# Substitutions in a minibinder against a RimI-like acetylase

The target was the ribosomal protein S18 acetylase RimI-like enzyme from Stackebrandtia.

Target sequence: MTPSEIAPPVGIVVRPATEDDLAEIGRIAVDAYRADGQLSDESAYERALRDASQRARYSELLVAVDSDRVVGSVALCEPGTRLAEVCRPGELEFRMLSVDPFAQGRGVGTILAGACLDRARQRGCDAVVISTRDELAKTAQRMYRRLGFERLPDRDWIPEGTDIRLITWRHDLTVSV

Starting binder: DRKELMFFLRDIATDLDEEDRRKFFQLLYKAKKNRDIEYFKKAQFIMYNHIKKKGYSDEDLIKLIKAFSALYINVFNQ

Co-folded model of the target and the binder:
């Protein structure tokens, strides 16, 4: 390679999760959401974040890996499956995107979200949808806007048994060719 | 380097009991949100007490101090 162009540093690989990753996926999800202020002390949401086995059963899990260490994860959910909340036929939903607090500032979240968009394109989906906490997760919201997600207020929702408002975002995949 | 220091902190955090680990990450959030170093110092104290109880070497203590200097930048200067 000549001095005129330098490739980004190689370091982070996205791959499907294996059974051996599940404990780290759960740990990272809880730690990341707690470090971002998205968890209270005791909640059903904390249990859902920790239970990576249930996510693996009902969705496709991707992990971001650095030197054989898991540093982030995300769940891809198809319409009509147990973990899908806001997607409709022809769309893909991703949930519980989390980055290890000790791996912040390295673009891991952007890499994972990009992998989700690529996977949705490979599956021929019309769009990707996600939900974020309304008053928290400001960094995640900025990332989604930067990646071309737009607000879809008609699908905002409050999970049953909570007072937590989630706002929905959609990235259209049918226009960009 | 900085990545190795962060993985060192991660390894210690993973070894904390659940109550201390919950407090640690909640304190980091409060430090960042409130721009308040006293929350950060409380988070450091959790790790220091853990290291002390586990009998870590002087080299590990020095590494912990360096690792917290690097973490400070992540929390306050992002």
């Amino acid at each position: 390679m000549t001095p005129s162009e330098i490739a980004p540093p190689v370091g982070i690989v996205v791959r499907p999760a294996t059974e051996d990753d599940l404990a780290e996926i759960g740990r990272i999800a809880v730690d990341a959401y707690r470090a971002d202020g998205q968890l209270s002390d005791e909640s059903a949401y904390e249990r859902a974040l920790r239970d990576a086995s249930q996510r693996a059963r009902y969705s496709e899990l991707l992990v971001a890996v650095d030197s054989d260490r898991v540093v982030g994860s995300v769940a891809l959910c198809e319409p009509g499956t147990r973990l899908a909340e806001v997607c409709r036929p022809g769309e893909l939903e991703f949930r519980m995107l989390s980055v290890d607090p000790f791996a912040q500032g390295r673009g891991v979240g952007t890499i994972l979200a990009g992998a989700c968009l690529d996977r949705a394109r490979q599956r021929g989906c019309d769009a990707v949808v996600i939900s974020t906490r309304d008053e928290l997760a400001k960094t995640a919201q900025r990332m989604y806007r930067r990646l071309g997600f737009e607000r879809l207020p008609d699908r905002d929702w409050i999970p049953e048994g909570t007072d937590i408002r989630l706002i929905t975002w959609r990235h259209d995949l049918t226009v960009s060719v | 380097d900085r990545k190795e220091l962060m993985f060192f902190l991660r390894d210690i955090a993973t070894d904390l009991d659940e109550e201390d680990r919950r407090k640690f990450f909640q304190l980091l959030y409060k430090a960042k949100k409130n721009r308040d170093i006293e929350y950060f110092k409380k988070a450091q104290f959790i790790m220091y007490n853990h290291i002390k109880k586990k009998g870590y070497s002087d080299e590990d203590l020095i590494k912990l101090i360096k690792a917290f200097s690097a973490l400070y930048i992540n929390v306050f200067n992002q």

Nothing was measured at the bench: all structures and effects on binding were computed predictions.

## Round 1: L9F/E18R

Relative to the starting binder, the first reference, L9F/E18R was predicted to disfavor complex formation. Binder Leu9 had rested against target Phe102, and binder Glu18 had formed salt bridges with target Arg34 and Arg50. The pose changed, and neither replacement held a stable contact. Their effects could not be separated.

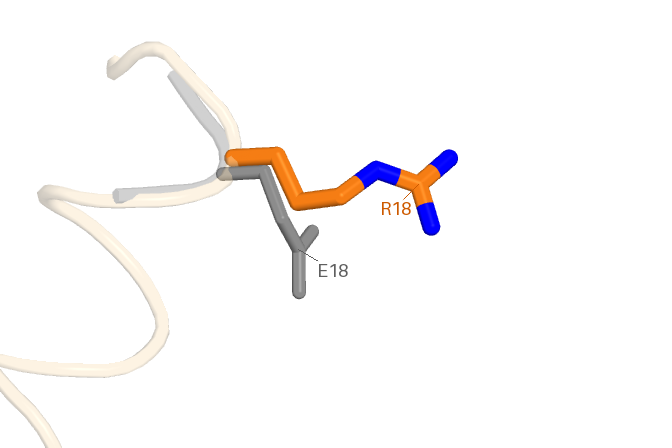
E18R, with the old binder overlaid on the new pose and no target residue near enough to draw (close-ups show old side chains gray, new ones orange and target residues blue). In every panel, a dashed line is a polar contact in that particular model; some don't hold up in repeat predictions, and the text doesn't count them.

## Round 2: L9V

The L9V variant was predicted to lose much of its affinity. Valine still touched target Phe102, but binder Tyr29 left target Ala35, and new contacts appeared elsewhere, including a salt bridge from binder Glu4 to target Arg69. The shorter, β-branched side chain may have altered how the helices sat.

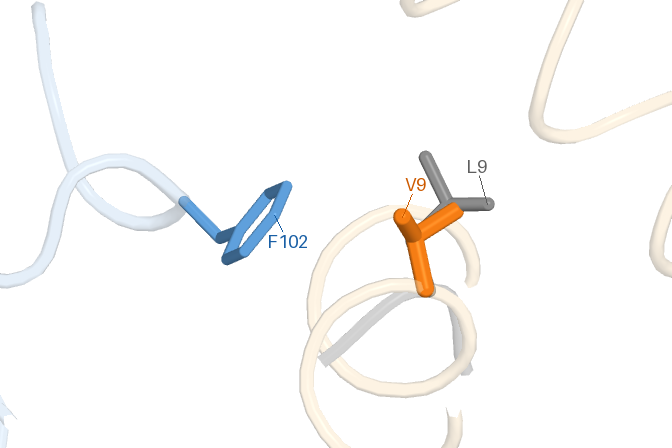
L9V beside target Phe102.

## Round 3: R10I/Y29K

The modelled R10I/Y29K complex bound far less tightly than the reference. Binder Arg10 had paired with target Glu24 and Asp100 and hydrogen-bonded to the Val70 backbone, while binder Tyr29 had covered target Ala35, Asp36 and Gly37. The variant could not be placed reliably, and either substitution might have been responsible.

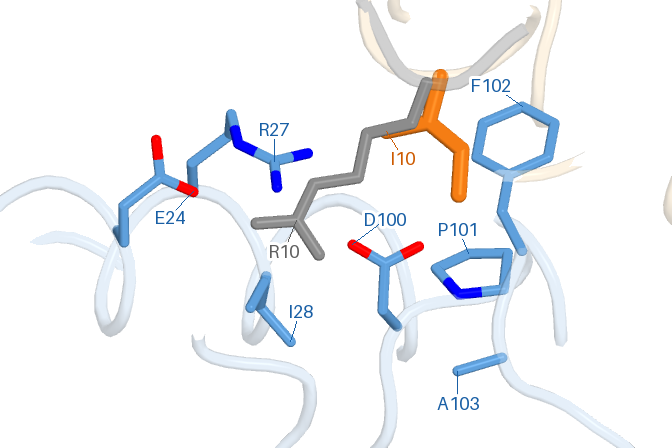
R10I overlaid on the earlier pose, near target Glu24, Arg27, Asp100 and Phe102.

## Round 4: R21Q/R22M

The R21Q/R22M mutant looked like a large step backward in predicted binding. Binder Arg21 had formed a salt bridge with target Asp31 and leaned on Arg27, while binder Arg22 had lain against target Arg34. No dependable binding geometry emerged. Losing the Asp31 pairing was a plausible cause, though not an isolated one.

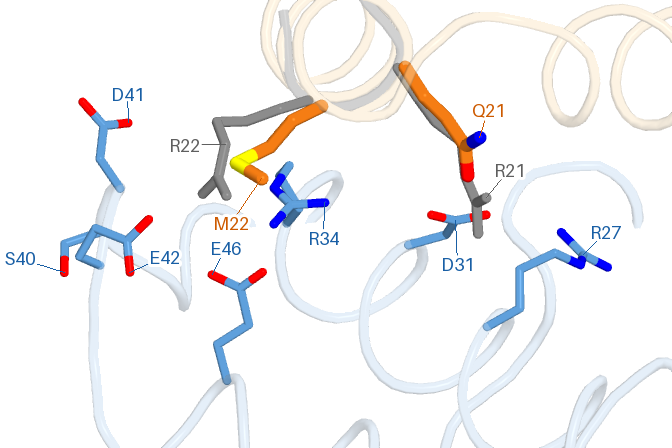
R21Q/R22M overlaid on the earlier pose, near target Arg27, Asp31 and Arg34.

## Round 5: R22A

Relative to the reference, R22A was predicted to strongly favor complex formation. Alanine kept the contact with target Arg34 without putting a positive charge beside it, probably relieving repulsion. Binder Asp11 also gained a salt bridge with target Arg69. The R22A variant replaced the starting binder as the reference.

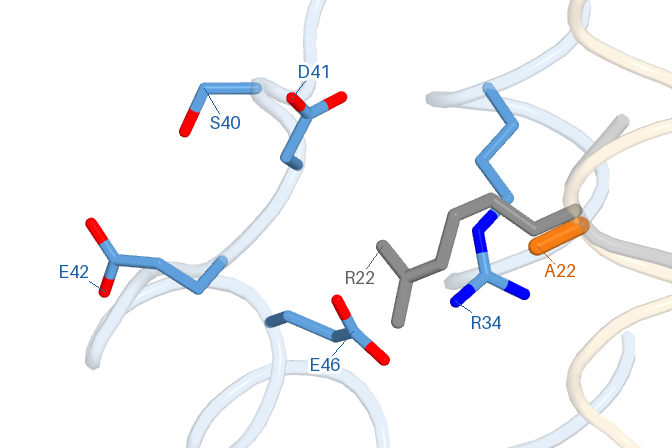
R22A with target Arg34, Ser40, Asp41, Glu42 and Glu46.

## Round 6: F24L

The F24L variant was expected to keep roughly the affinity of the reference. Binder Phe24 had touched target Phe102, whereas leucine made no lasting contact with the target. That contact seemed dispensable, perhaps because other binder residues still surrounded the ring. The substitution was not kept.

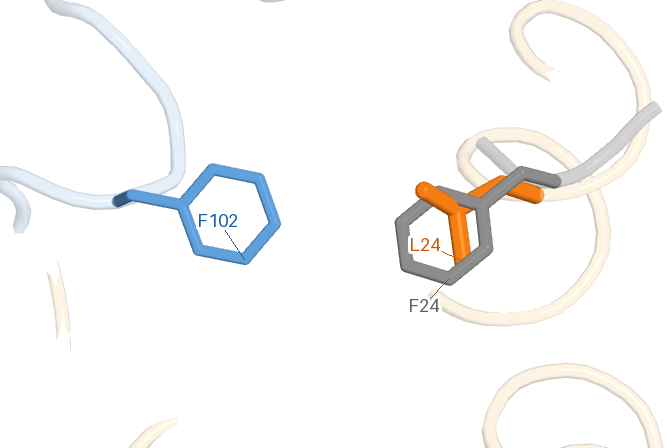
F24L beside target Phe102.

## Round 7: A22W

The modelled A22W complex bound about as tightly as the reference. Tryptophan reached beyond target Arg34 to Leu39, Ser40 and Asp41, while binder Lys3 lost its packing against target Arg106. The extra surface brought no evident gain over a small uncharged residue, and Ala22 stayed.

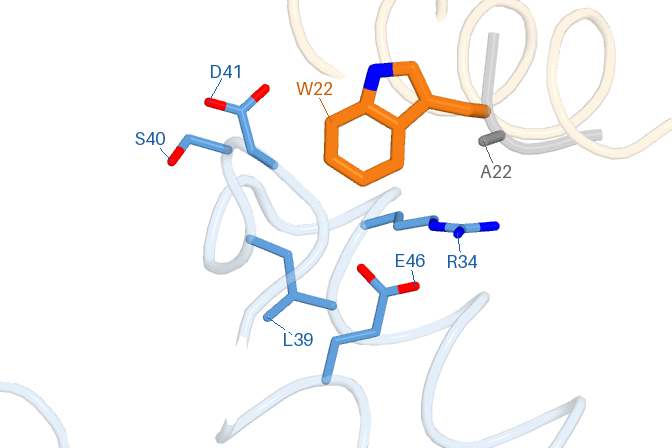
A22W with target Arg34, Leu39, Ser40 and Asp41.

## Round 8: R10Y

Frankly, R10Y looked like a major setback for predicted binding. Tyrosine hydrogen-bonded to target Glu24 and Arg27 and still lay against Asp100 and Phe102. However, arginine's salt bridges and its bond to the target Val70 backbone vanished, and binder Phe7 left target Val71. A neutral ring apparently could not replace a cation between acidic side chains.

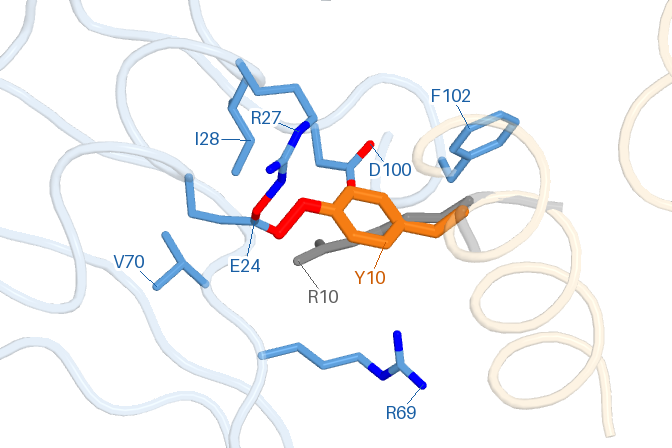
R10Y among target Glu24, Arg27, Val70, Asp100 and Phe102.

## Round 9: L9K/F24L

Compared with the reference, L9K/F24L was predicted to strongly disfavor complex formation. Both original residues had contacted target Phe102, and the variant had no trustworthy placement. Since F24L alone had been neutral, suspicion fell on L9K, by itself or in combination: burying a charge in this hydrophobic cluster would likely be costly.

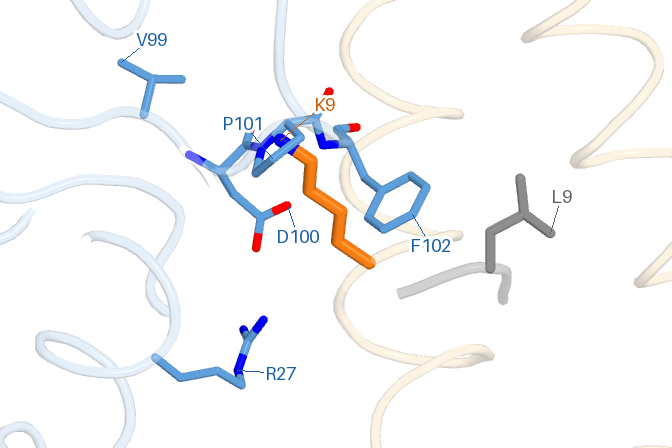
L9K overlaid on the earlier pose, near target Asp100, Pro101 and Phe102.

## Round 10: R10K

The R10K variant was predicted to lose affinity. Lysine preserved the salt bridges to target Glu24 and Asp100 but lacked the hydrogen bond to the Val70 backbone. The loss was milder than with tyrosine, suggesting that charge supplied part of arginine's value and its branched hydrogen-bonding group added more.

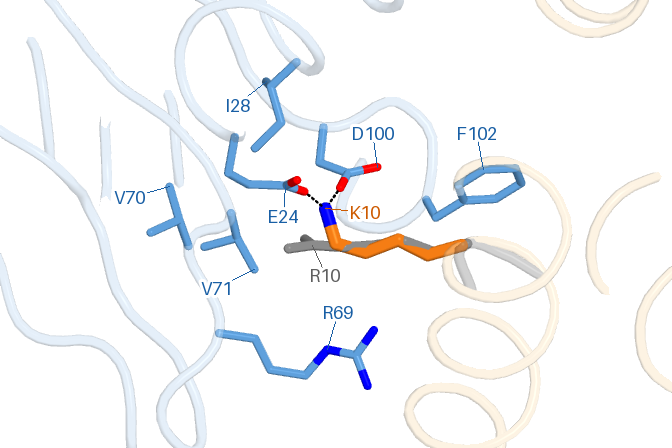
R10K with target Glu24, Val70, Asp100 and Phe102.

## Round 11: F25L

The modelled F25L complex bound less tightly than the reference. Binder Phe25 had spanned target Asp31, Arg34 and Ala35 on a helix and Pro101 and Phe102 on a loop. Leucine no longer reached Arg34 or Phe102, and binder Glu18 lost its pairing with target Arg34. The site seemed to need the broader ring.

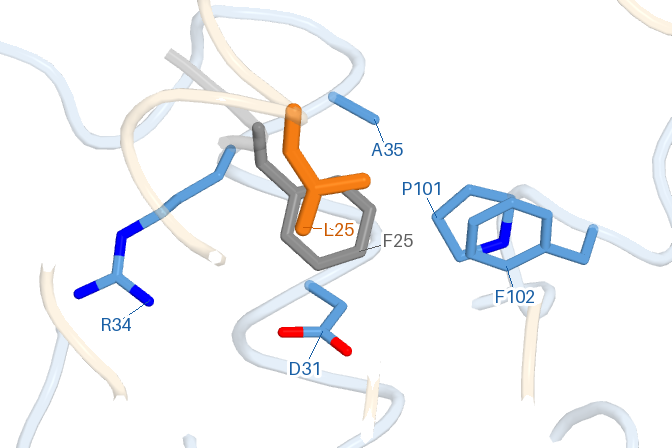
F25L with target Asp31, Arg34, Ala35, Pro101 and Phe102.

## Round 12: F7G/A13V

The F7G/A13V mutant looked like a large step backward in the prediction. Binder Phe7 had covered target Arg69 and Val71 on a strand, whereas glycine only grazed Arg69. Binder Val13 retained alanine's contact with target Phe102. Lost packing and glycine's poor helix propensity were plausible causes, but valine could also have contributed.

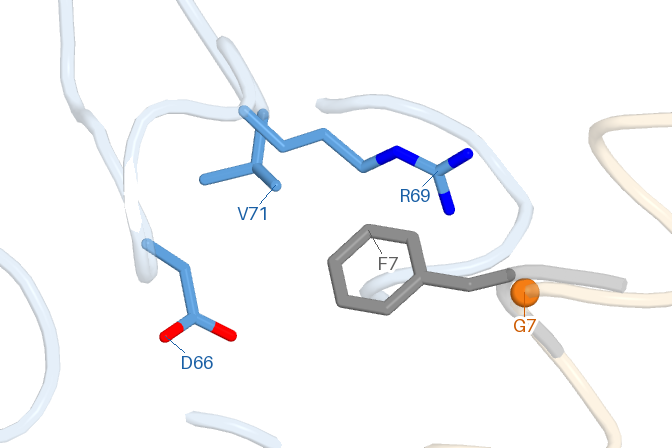
F7G with target Asp66, Arg69 and Val71.

## Round 13: K3R/Q26T

Relative to the reference, K3R/Q26T was predicted to favor complex formation. Binder Arg3 kept lysine's salt bridge to target Asp66 and added a hydrogen bond to Ser67, while staying near the positive Arg106. Binder position 26 remained marginal, brushing target Arg34 instead of Asp41.

Elsewhere, binder Arg10 lost packing against target Asp100, and binder Glu18 lost its salt bridge to target Arg34. The new hydrogen bond may have helped, but neither substitution was tested alone. Both joined R22A in the new reference.

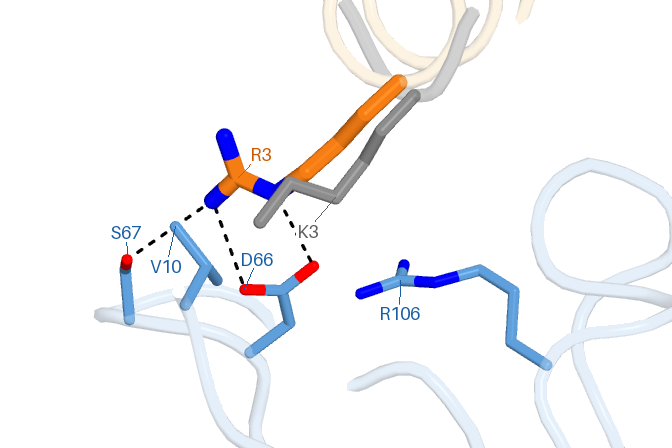
K3R with target Asp66, Ser67 and Arg106.

## Round 14: T14N

The T14N variant was expected to roughly match the affinity of the reference. Asparagine rested on target Arg27 as threonine had, and binder Arg21 came into contact with that same arginine. Either small polar residue seemed acceptable, and Thr14 was retained.

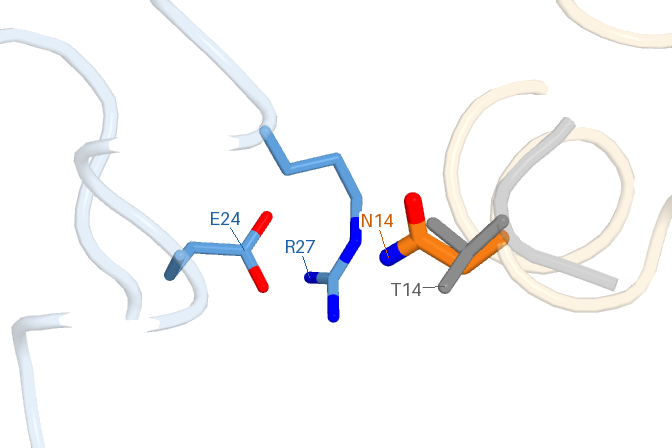
T14N with target Glu24 and Arg27.

## Round 15: L9F/F25I

The modelled L9F/F25I complex bound less tightly than the reference. Both new residues touched target Phe102, but binder Met6 and Leu71 lost contact with it, and binder Ile25 missed target Pro101. Crowding at position 9 or poorer filling at position 25 could have explained the loss.

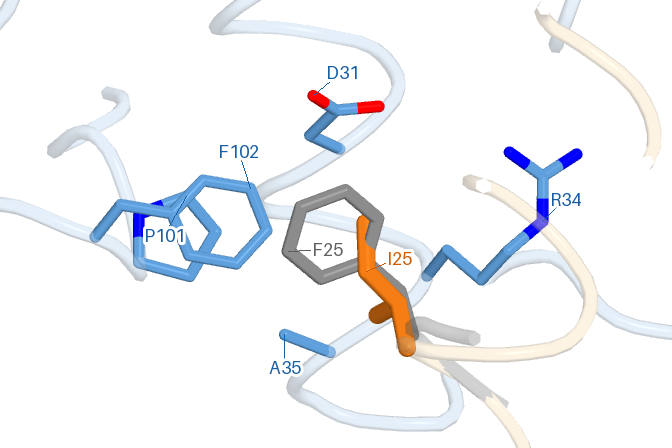
F25I with target Asp31, Arg34, Ala35, Pro101 and Phe102.

## Round 16: D11E/E18K

The D11E/E18K mutant looked like a severe setback for computed binding. Binder Glu11 failed to maintain aspartate's salt bridge with target Arg69, and binder Lys18 replaced an attraction to target Arg50 with a like charge. Both changes may have hurt, and neither was kept.

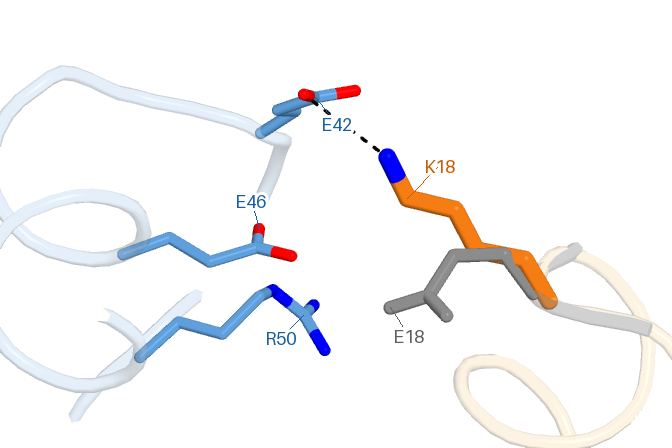
E18K with target Glu42, Glu46 and Arg50.

## The resulting design

The best design carried K3R/R22A/Q26T. It was predicted to bind far better than the starting binder, through a confidently modelled interface.

Final binder: DRRELMFFLRDIATDLDEEDRAKFFTLLYKAKKNRDIEYFKKAQFIMYNHIKKKGYSDEDLIKLIKAFSALYINVFNQ

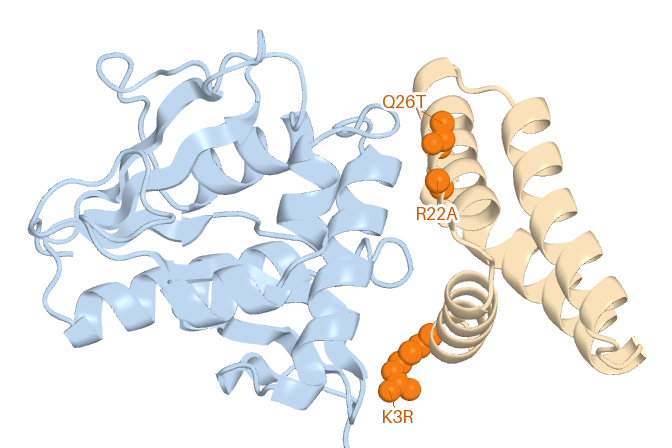
The final complex, with the target pale blue, the binder pale orange and the K3R/R22A/Q26T side chains as orange spheres.

## What this target wants from a binder

The predictions favored a hydrophobic cluster around target Phe102, formed by binder Met6, Leu9, Ala13, Phe24, Phe25 and Leu71. Shape seemed to matter: leucine fared best at position 9 and phenylalanine at 25, while 24 tolerated leucine. Binder Phe7 and Tyr29 extended the packing, though neither was varied alone.

They also favored complementary charges. The clearest case was binder Arg10, which engaged target Glu24, Asp100 and the Val70 backbone. Paired substitutions gave less direct support for binder Arg3, Asp11, Glu18 and Arg21, facing target Asp66, Arg69, Arg50 and Asp31, respectively. Beside target Arg34, binder position 22 did best uncharged, with alanine and tryptophan about equal.

On the binder, the predictions argued against arginine at 22, valine or lysine at 9, a smaller aliphatic residue at 25 and replacing Arg10, even with lysine. More tentatively, they disfavored a positive charge at 18 and glycine at 7.